# Minibinder design against a DUF1508 domain-containing protein

The target was a DUF1508 domain-containing protein from Gammaproteobacteria.

Target sequence: MSRFELNKSDDGKFNFSLKGDNGETLLVNSKPYFSKGSAMSDISSIRNNCEYEDRYERKEANGKYFFNLQAANHAVLGVSEEYPNEQMLEDAIALAKSQGTTGDIQASA

Starting binder: SRAARRALRQALIDQFPRLAAFYPMVQRRRARRKRALARDPGDEDTRRKVEEDRQLLIVVKQELGEYKRAIAALA

Here is the predicted structure of the unmutated complex.
């Protein structure tokens, strides 16, 4: 089952990871959050945006592939890990589209 | 540093509108869930989510106050 893992780091800031059904990391926050509620707000936005193709910005740097997930207004909601080829990038996007809408939040603190 | 302080203040200003918009969204979600629960009172999953939303509203209201104070203090 997919899930959002929400963690508070030692500096008091919050970070999330979207974990797919098999535990793979599909998306993480681009910048740390200063409160739990602000992280949860963006997680809610991810659930509402991740099913739509036009919210994915595909990127390439240094021979690696990754994507940003955006809201309709182009605000970046999350960033993928780096993939070694375009096929793995596209597979990860497909998983985020199918598994990003339903993941419950699992908070460590 | 002065640059670090300005960056922190700006990051809080940038996050504040999304957090502020989240409050009424959770209110509407909780209202919908309460209506669903009234139609099916034995739905333990929905009952749990109604209580979670109640607690979340308290947390978000507190956090909005904290953001405002921090933004003012970093001015």
């Amino acid at each position: 089952m997919s899930r959002f893992e929400l963690n508070k780091s030692d500096d008091g800031k919050f970070n999330f990871s979207l974990k797919g059904d098999n535990g793979e990391t599909l998306l993480v926050n681009s910048k740390p959050y200063f409160s739990k509620g602000s992280a949860m707000s963006d997680i809610s936005s991810i659930r509402n945006n991740c099913e739509y193709e036009d919210r994915y910005e595909r990127k390439e740097a240094n021979g690696k592939y990754f994507f940003n997930l955006q809201a309709a207004n182009h605000a970046v909601l999350g960033v993928s890990e780096e993939y070694p080829n375009e096929q793995m990038l596209e597979d990860a996007i497909a998983l985020a589209k199918s598994q990003g809408t339903t993941g419950d939040i699992q908070a460590s603190a | 540093s002065r640059a670090a302080r300005r960056a922190l203040r700006q990051a809080l200003i940038d996050q504040f509108p999304r957090l502020a918009a989240f409050y009424p969204m959770v209110q509407r979600r909780r209202a919908r869930r309460k209506r669903a629960l009234a139609r099916d009172p034995g739905d333990e999953d929905t009952r749990r989510k109604v209580e979670e939303d109640r607690q979340l509203l308290i947390v978000v209201k507190q956090e909005l106050g904290e953001y405002k104070r921090a933004i003012a203090a970093l001015a």

Every structure and binding outcome described here was computed rather than measured.

## Candidate 1: Ala7→Glu and Gln10→Glu

Ala7 and Gln10, in the binder's first helix, had no lasting contact with the target. The double replacement scored above the starting design and became the parent. Neither glutamate engaged the target, so any benefit was probably indirect, perhaps from offsetting the positive charge of this arginine-rich binder.

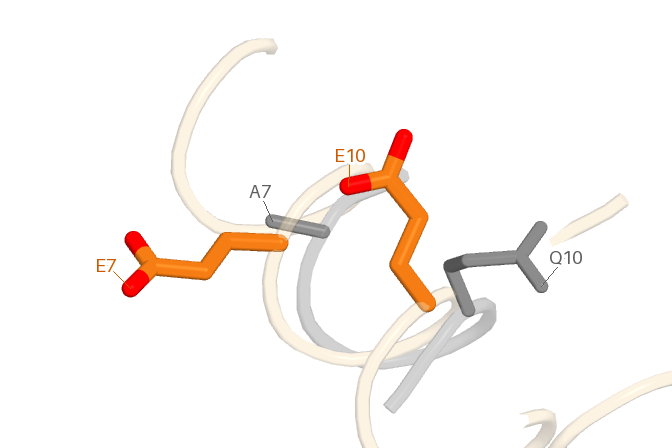
Ala7→Glu and Gln10→Glu, with old side chains in gray and new ones in orange; target residues, blue in the close-ups, are too distant to appear here. Only one of the repeated predictions is pictured each time, with dashes for its possible hydrogen bonds; some don't hold up in repeat predictions, and the text doesn't count them.

## Candidate 2: Ala3→Glu and Arg18→Pro

In helix 1, Ala3 lay clear of the target. Arg18 rested against target Asp42, formed a salt bridge with it, and hydrogen-bonded through its backbone to target Ser41. The candidate scored about level with the parent, which was retained. Glu3 touched nothing on the target, while Pro18 lost Asp42 but kept the Ser41 bond. Binder Tyr67 gained a hydrogen bond to the backbone of target Ser35. The salt bridge appeared dispensable in this combination.

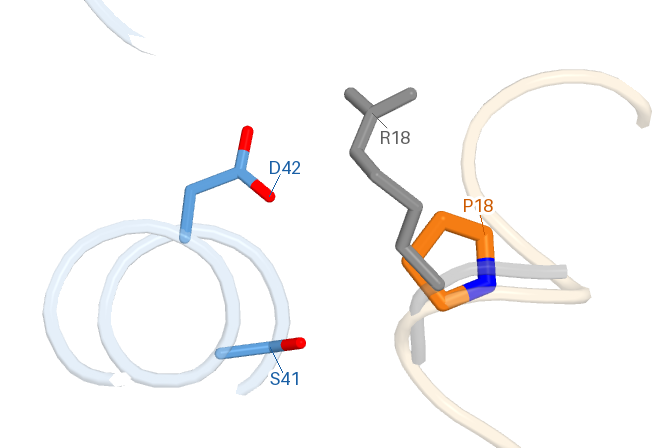
Arg18→Pro beside target Ser41 and Asp42.

## Candidate 3: Arg18→Pro and Ala72→Glu

Arg18, which contacted target Ser41 and Asp42, was replaced along with Ala72, a helix 2 residue outside the interface. This pair was computed to be unfavorable. Pro18 again kept only its backbone bond, and Glu72 made no target contact. Comparison with candidate 2 suggested that the accompanying replacement mattered, though the contacts did not show how.

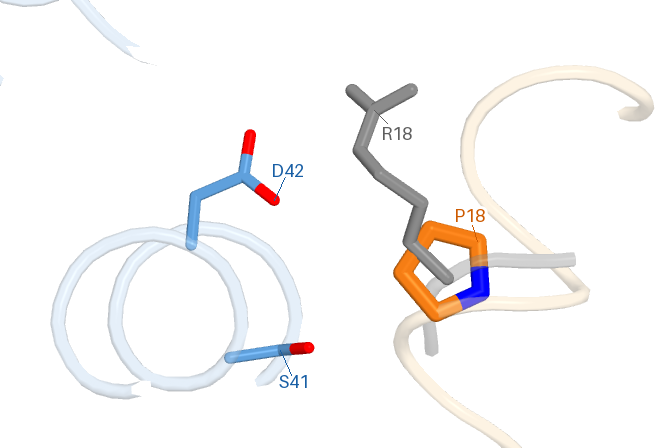
Arg18→Pro with target Ser41 and Asp42.

## Candidate 4: Phe22→Ile and Leu56→Phe

Phe22 in helix 1 lay against target Met40 and Ser41, and Leu56 in helix 2 also met Met40. The candidate was predicted to bind far worse, and the model could not place it reliably. Both replacements preserved hydrophobicity, which suggested that shape mattered around Met40, but either could have been responsible.

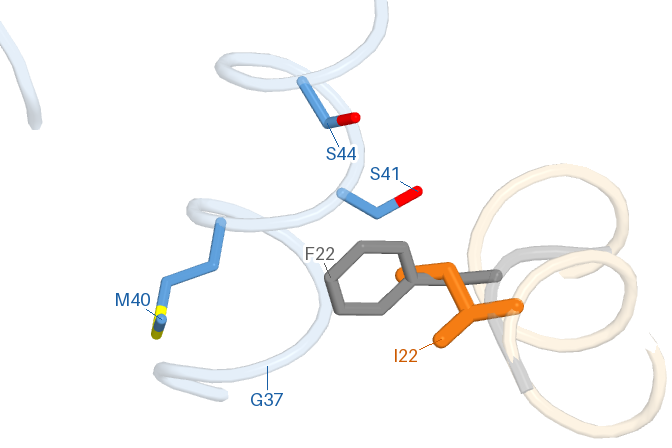
Phe22→Ile near target Gly37, Met40, Ser41 and Ser44.

## Candidate 5: Arg18→Leu and Tyr67→His

Arg18 contacted target Ser41 and Asp42, while Tyr67 in helix 2 touched target Ser35 and hydrogen-bonded to Ser38. The calculation strongly disfavored the pair and gave no dependable binding arrangement. Leucine cannot form a salt bridge and histidine has less reach than tyrosine, but their effects could not be separated.

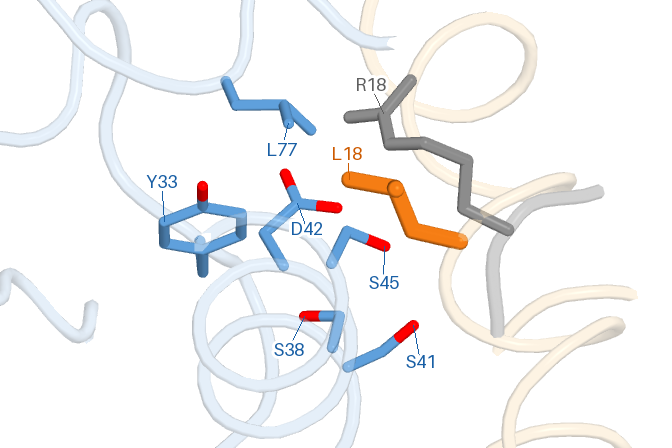
Arg18→Leu, superposed on the parent's pose, near target Tyr33, Ser38, Ser41 and Asp42.

## Candidate 6: Arg18→Tyr

Only Arg18, the partner of target Ser41 and Asp42, was replaced. The candidate scored far below the parent, with its position on the target uncertain. Since proline had lost the salt bridge at much less cost, charge alone was an unlikely explanation. The bulky ring may have fitted poorly.

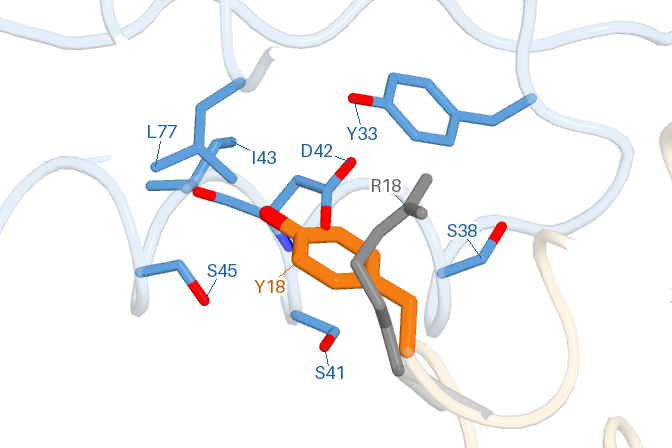
Arg18→Tyr, superposed on the parent's pose, near target Tyr33, Ser41, Asp42 and Ser45.

## Candidate 7: Leu8→Met and Glu63→Gln

Leu8 in helix 1 leaned on target Phe34. Glu63 in helix 2 sat against target Ser35 and hydrogen-bonded to both that serine and the Gly37 backbone. By the model, the candidate was much less likely to bind, and no reliable complex emerged. A carboxylate suits the exposed backbone NH groups at the start of a helix, where Gly37 sits, and neutral glutamine may have been a weak substitute. Met8 could also have contributed.

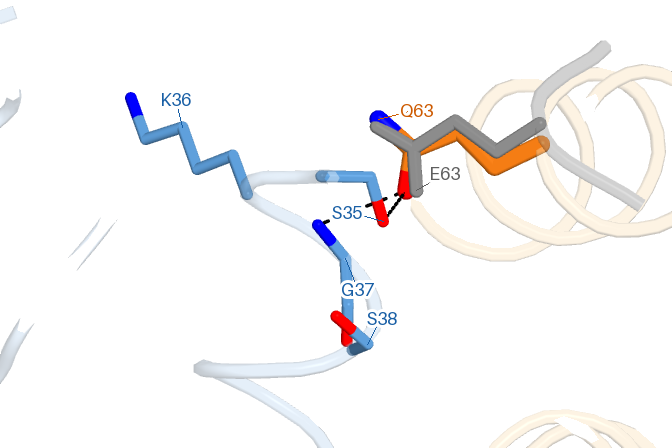
Glu63→Gln beside target Ser35, Lys36, Gly37 and Ser38.

## Candidate 8: Leu8→Lys and Arg29→Tyr

Both positions were in helix 1, where Leu8 touched target Phe34 and Arg29 lay near the like-charged target Arg47. The pair scored below the parent. Lys8 still met Phe34, Tyr29 grazed target Ser44 and Asn48, and binder Tyr67 gained a hydrogen bond to the target's Ser35 backbone. Any relief of repulsion may have been outweighed by putting a charge at a hydrophobic contact.

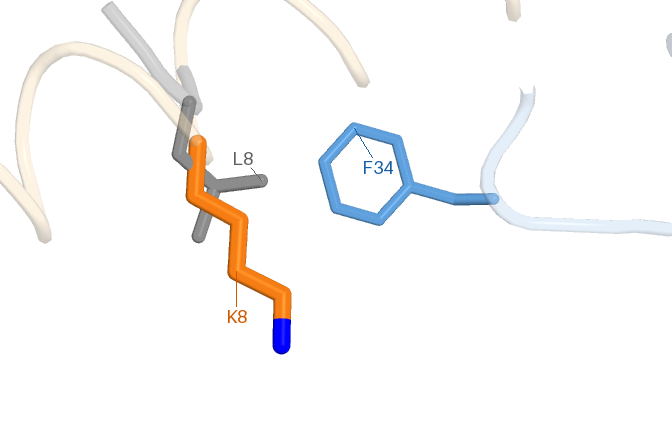
Leu8→Lys beside target Phe34.

## Candidate 9: Leu19→Tyr and Tyr67→Met

Leu19 in helix 1 covered target Gly37, and Tyr67 engaged target Ser35 and Ser38. The combination was computed to be highly unfavorable, leaving the binding geometry unresolved. Tyrosine may have been too large for the close approach to glycine, and methionine lacked the hydroxyl that had bonded to Ser38.

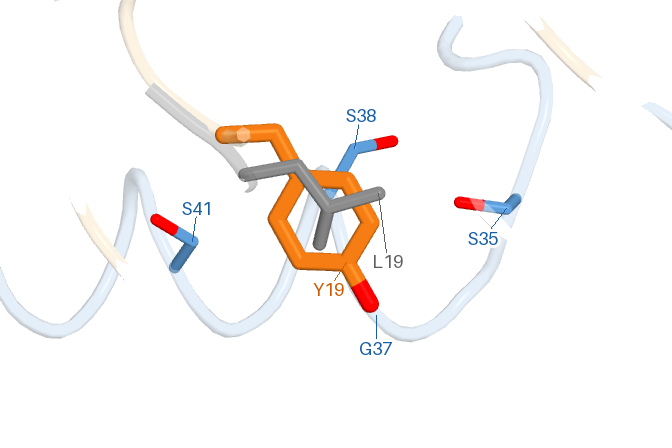
Leu19→Tyr near target Ser35, Gly37, Ser38 and Ser41.

## Candidate 10: Leu19→His and Glu63→His

Leu19 lay over target Gly37, while Glu63 hydrogen-bonded to that residue's backbone and to target Ser35. Predicted binding was far worse with the two histidines, and the model found no convincing placement. The likely cost was losing both a nonpolar contact and a negatively charged acceptor at one small site.

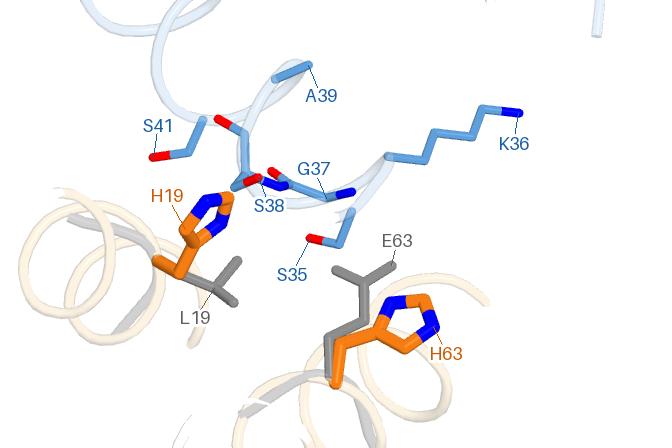
Glu63→His and Leu19→His, superposed on the parent's pose, around target Ser35, Lys36, Gly37 and Ser38.

## Candidate 11: Leu19→Ile and Glu63→Arg

These replacements again altered the leucine over target Gly37 and the glutamate bonded to Ser35 and Gly37. The candidate fell far below the parent in score and could not be docked with confidence. Arginine donates hydrogen bonds where glutamate had accepted them, a plausible mismatch, although isoleucine's different branching may also have mattered.

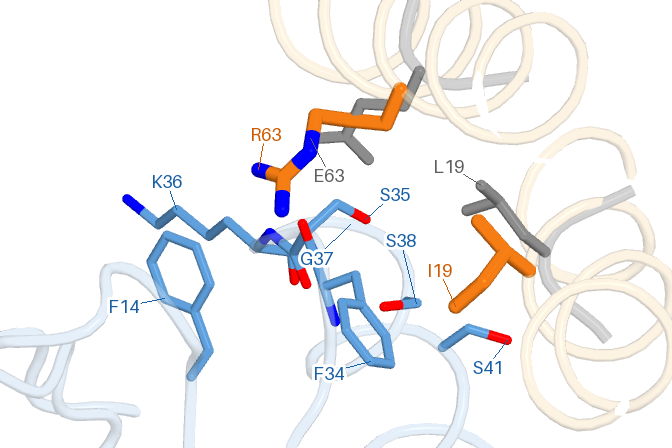
Glu63→Arg and Leu19→Ile, superposed on the parent's pose, near target Phe34, Ser35, Lys36 and Gly37.

## Candidate 12: Pro17→Ile

Pro17 in helix 1 made no persistent target contact. The calculation favored its replacement, and this candidate became the parent. Ile17 also stayed off the target, but binder Tyr67 gained a contact with target Phe34. Restoring a backbone NH may have subtly adjusted the helix and how the binder sat.

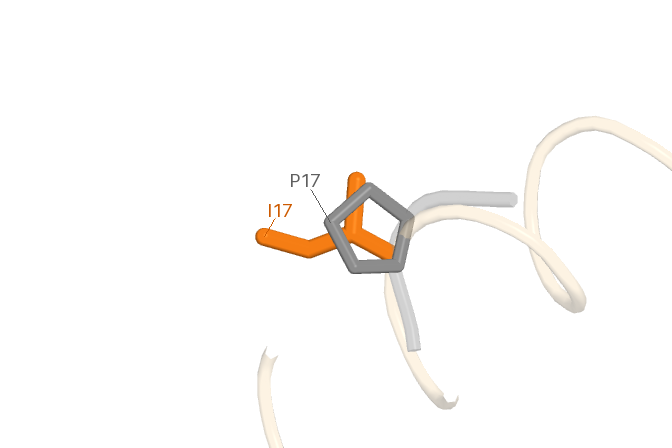
Pro17→Ile, with no target residue near enough to be drawn.

## Candidate 13: Arg18→Met

In the new parent, Arg18 still had its backbone bond to target Ser41 and its salt bridge to Asp42. With methionine, the binder was predicted to bind much worse, and its placement became unreliable. A long, flexible, uncharged side chain apparently supplied neither arginine's polar interactions nor proline's backbone restraint.

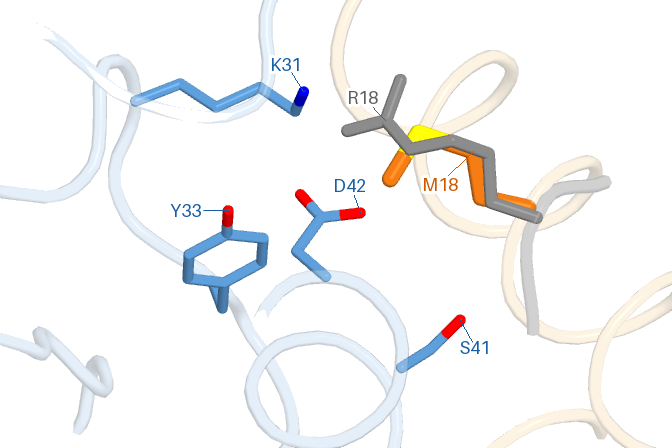
Arg18→Met near target Lys31, Tyr33, Ser41 and Asp42.

## Candidate 14: Arg18→Lys

Lysine replaced the arginine that contacted target Ser41 and Asp42, preserving the charge. The replacement was strongly disfavored by the calculation. Lys18 kept the Asp42 salt bridge but lost the backbone hydrogen bond to Ser41. Proline had done the reverse and fared better, suggesting that backbone position mattered more than charge pairing.

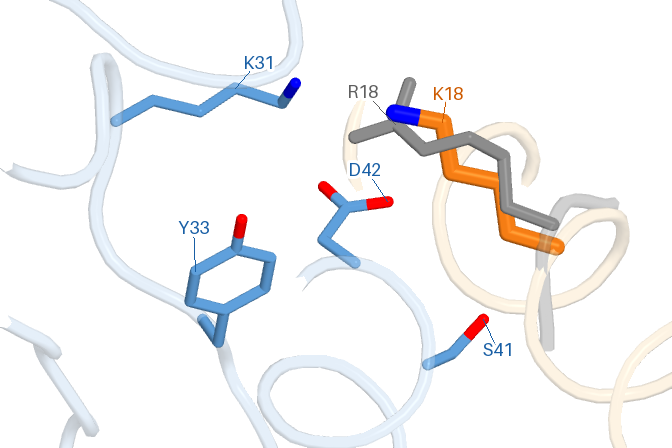
Arg18→Lys near target Lys31, Tyr33, Ser41 and Asp42.

## Candidate 15: Phe22→His

Phe22 lay across Met40, Ser41 and Ser44 on the target's helix. This single replacement left the binder far less likely to bind, by the model, with no trustworthy pose. The smaller, more polar ring probably covered this surface poorly. Together with candidate 4, it pointed to a need for a broad nonpolar face.

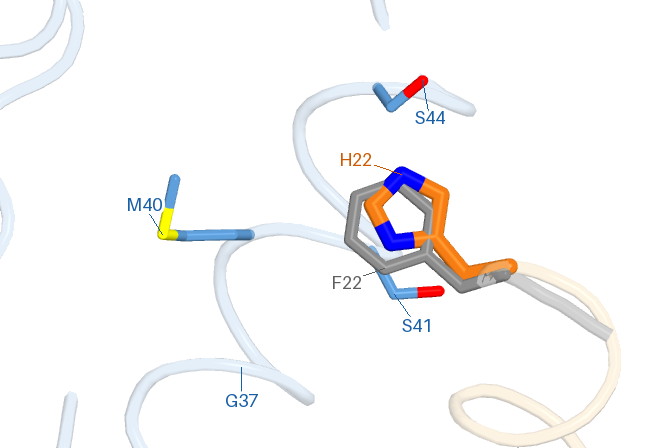
Phe22→His, superposed on the parent's pose, with target Gly37, Met40, Ser41 and Ser44.

## Candidate 16: Phe22→Leu and Glu63→Met

Phe22 covered target Met40, Ser41 and Ser44, and Glu63 bonded to target Ser35 and Gly37. The pair scored far below the parent and yielded no well-defined complex. Leucine lacked the flat ring and methionine the carboxylate, and either loss might have sufficed.

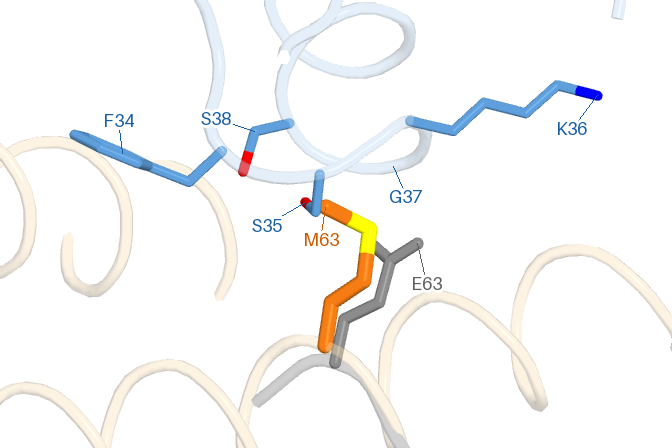
Glu63→Met, superposed on the parent's pose, near target Phe34, Ser35, Lys36 and Gly37.

## Candidate 17: Leu19→Gly and Glu63→Asp

Both side chains that met target Gly37 were shortened, including the glutamate that also bonded to Ser35. The result was computed to be very unfavorable, and the binder's location was uncertain. Aspartate kept the charge but may have lacked the reach, while glycine removed a nonpolar contact and could have loosened the helix.

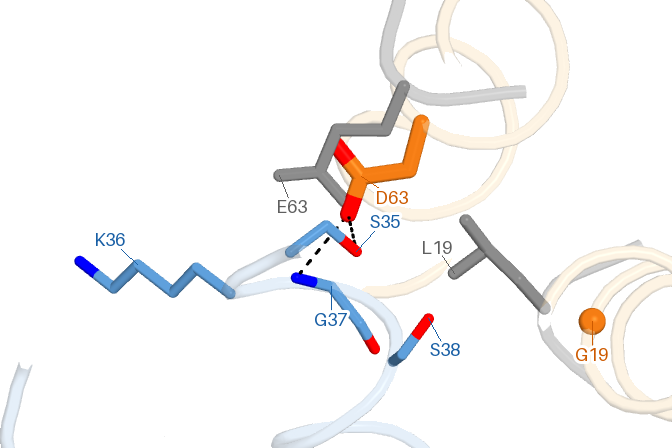
Glu63→Asp and Leu19→Gly near target Ser35, Lys36, Gly37 and Ser38.

## Candidate 18: Arg18→Pro and Val59→Glu

Arg18 bonded to target Ser41 and Asp42, whereas Val59 in helix 2 had no stable target contact. This candidate was predicted to bind better and became the parent. Pro18 retained the Ser41 backbone bond without the salt bridge, and Glu59 did not engage the target. Proline may have suited position 18 better once Pro17 was gone, or Glu59 may have helped indirectly. The contacts did not settle the question.

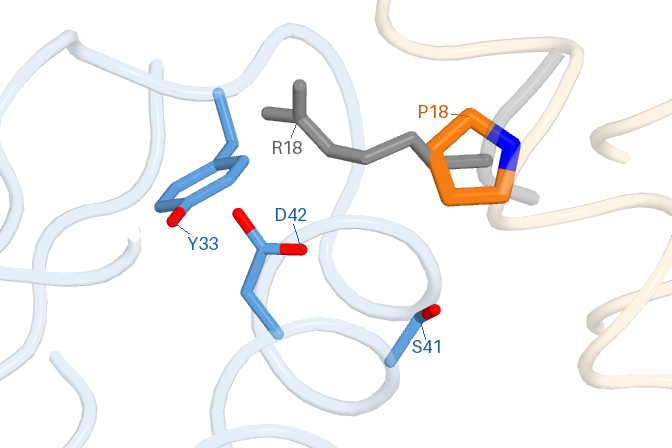
Arg18→Pro near target Tyr33, Ser41 and Asp42.

## Candidate 19: Tyr67→His

Tyr67 rested on target Phe34 and Ser35 and hydrogen-bonded to Ser35 and Ser38. Histidine scored below the parent and was not kept. His67 only brushed those residues, and binder Glu63 lost its own hydrogen bond to Ser35. Tyrosine's length and hydroxyl probably supported this shared network.

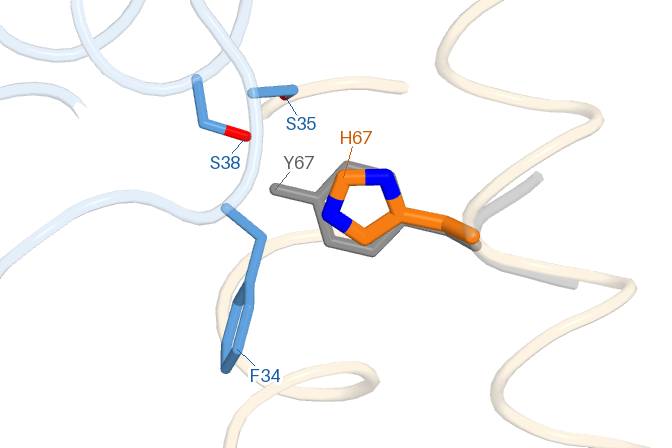
Tyr67→His beside target Phe34, Ser35 and Ser38.

## The final design

Candidate 18 was the best overall, carrying Ala7→Glu, Gln10→Glu, Pro17→Ile, Arg18→Pro and Val59→Glu. It scored far above the starting design, and its interface was predicted with confidence.

Final binder: SRAARRELREALIDQFIPLAAFYPMVQRRRARRKRALARDPGDEDTRRKVEEDRQLLIEVKQELGEYKRAIAALA

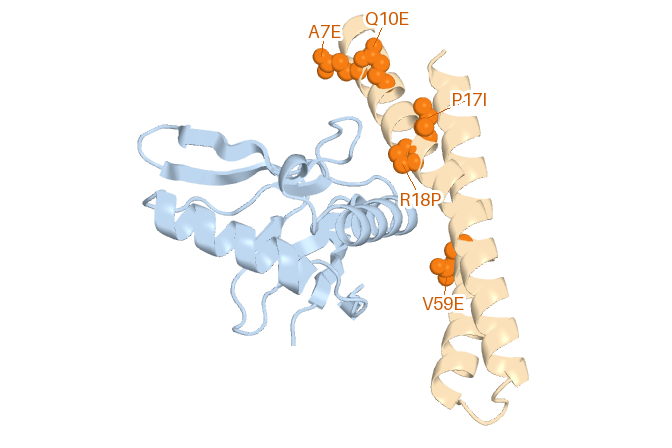
The final complex, with the target in pale blue, the binder in pale orange, and side chains that differ from the start as orange spheres.

## What the predictions favored against this target

The predictions favored nonpolar contacts around target Phe34, supplied by binder Leu8, Ala11 and Leu12. Binder Gln15 lay against target Tyr33 and Phe34 and hydrogen-bonded to the backbone of Pro32 and Phe34. Of these binder positions, only Leu8 was varied, and never alone.

Along the target's helix, the preferred side chains were Leu19 over Gly37, Phe22 across Met40, Ser41 and Ser44, and Leu56 against Met40. At the helix's start, binder Glu63 bonded to Ser35 and Gly37, and Tyr67 to Ser35 and Ser38. Single replacements supported the large aromatic rings at 22 and 67. The case for Leu19, Leu56 and Glu63 rested on paired changes, all strongly disfavored.

At binder position 18, the calculations favored arginine or, depending on the other replacements, proline. Both kept the backbone bond to target Ser41. Tyrosine, methionine and lysine were residues to avoid there, and a salt bridge to target Asp42 was neither necessary nor sufficient.

Every predicted gain involved positions outside the interface, although added glutamates did not always help. Overall, the predictions favored adjusting those positions while preserving the nonpolar contacts and the hydrogen bonds around target Ser35, and disfavored histidine in place of the binder's aromatic anchors.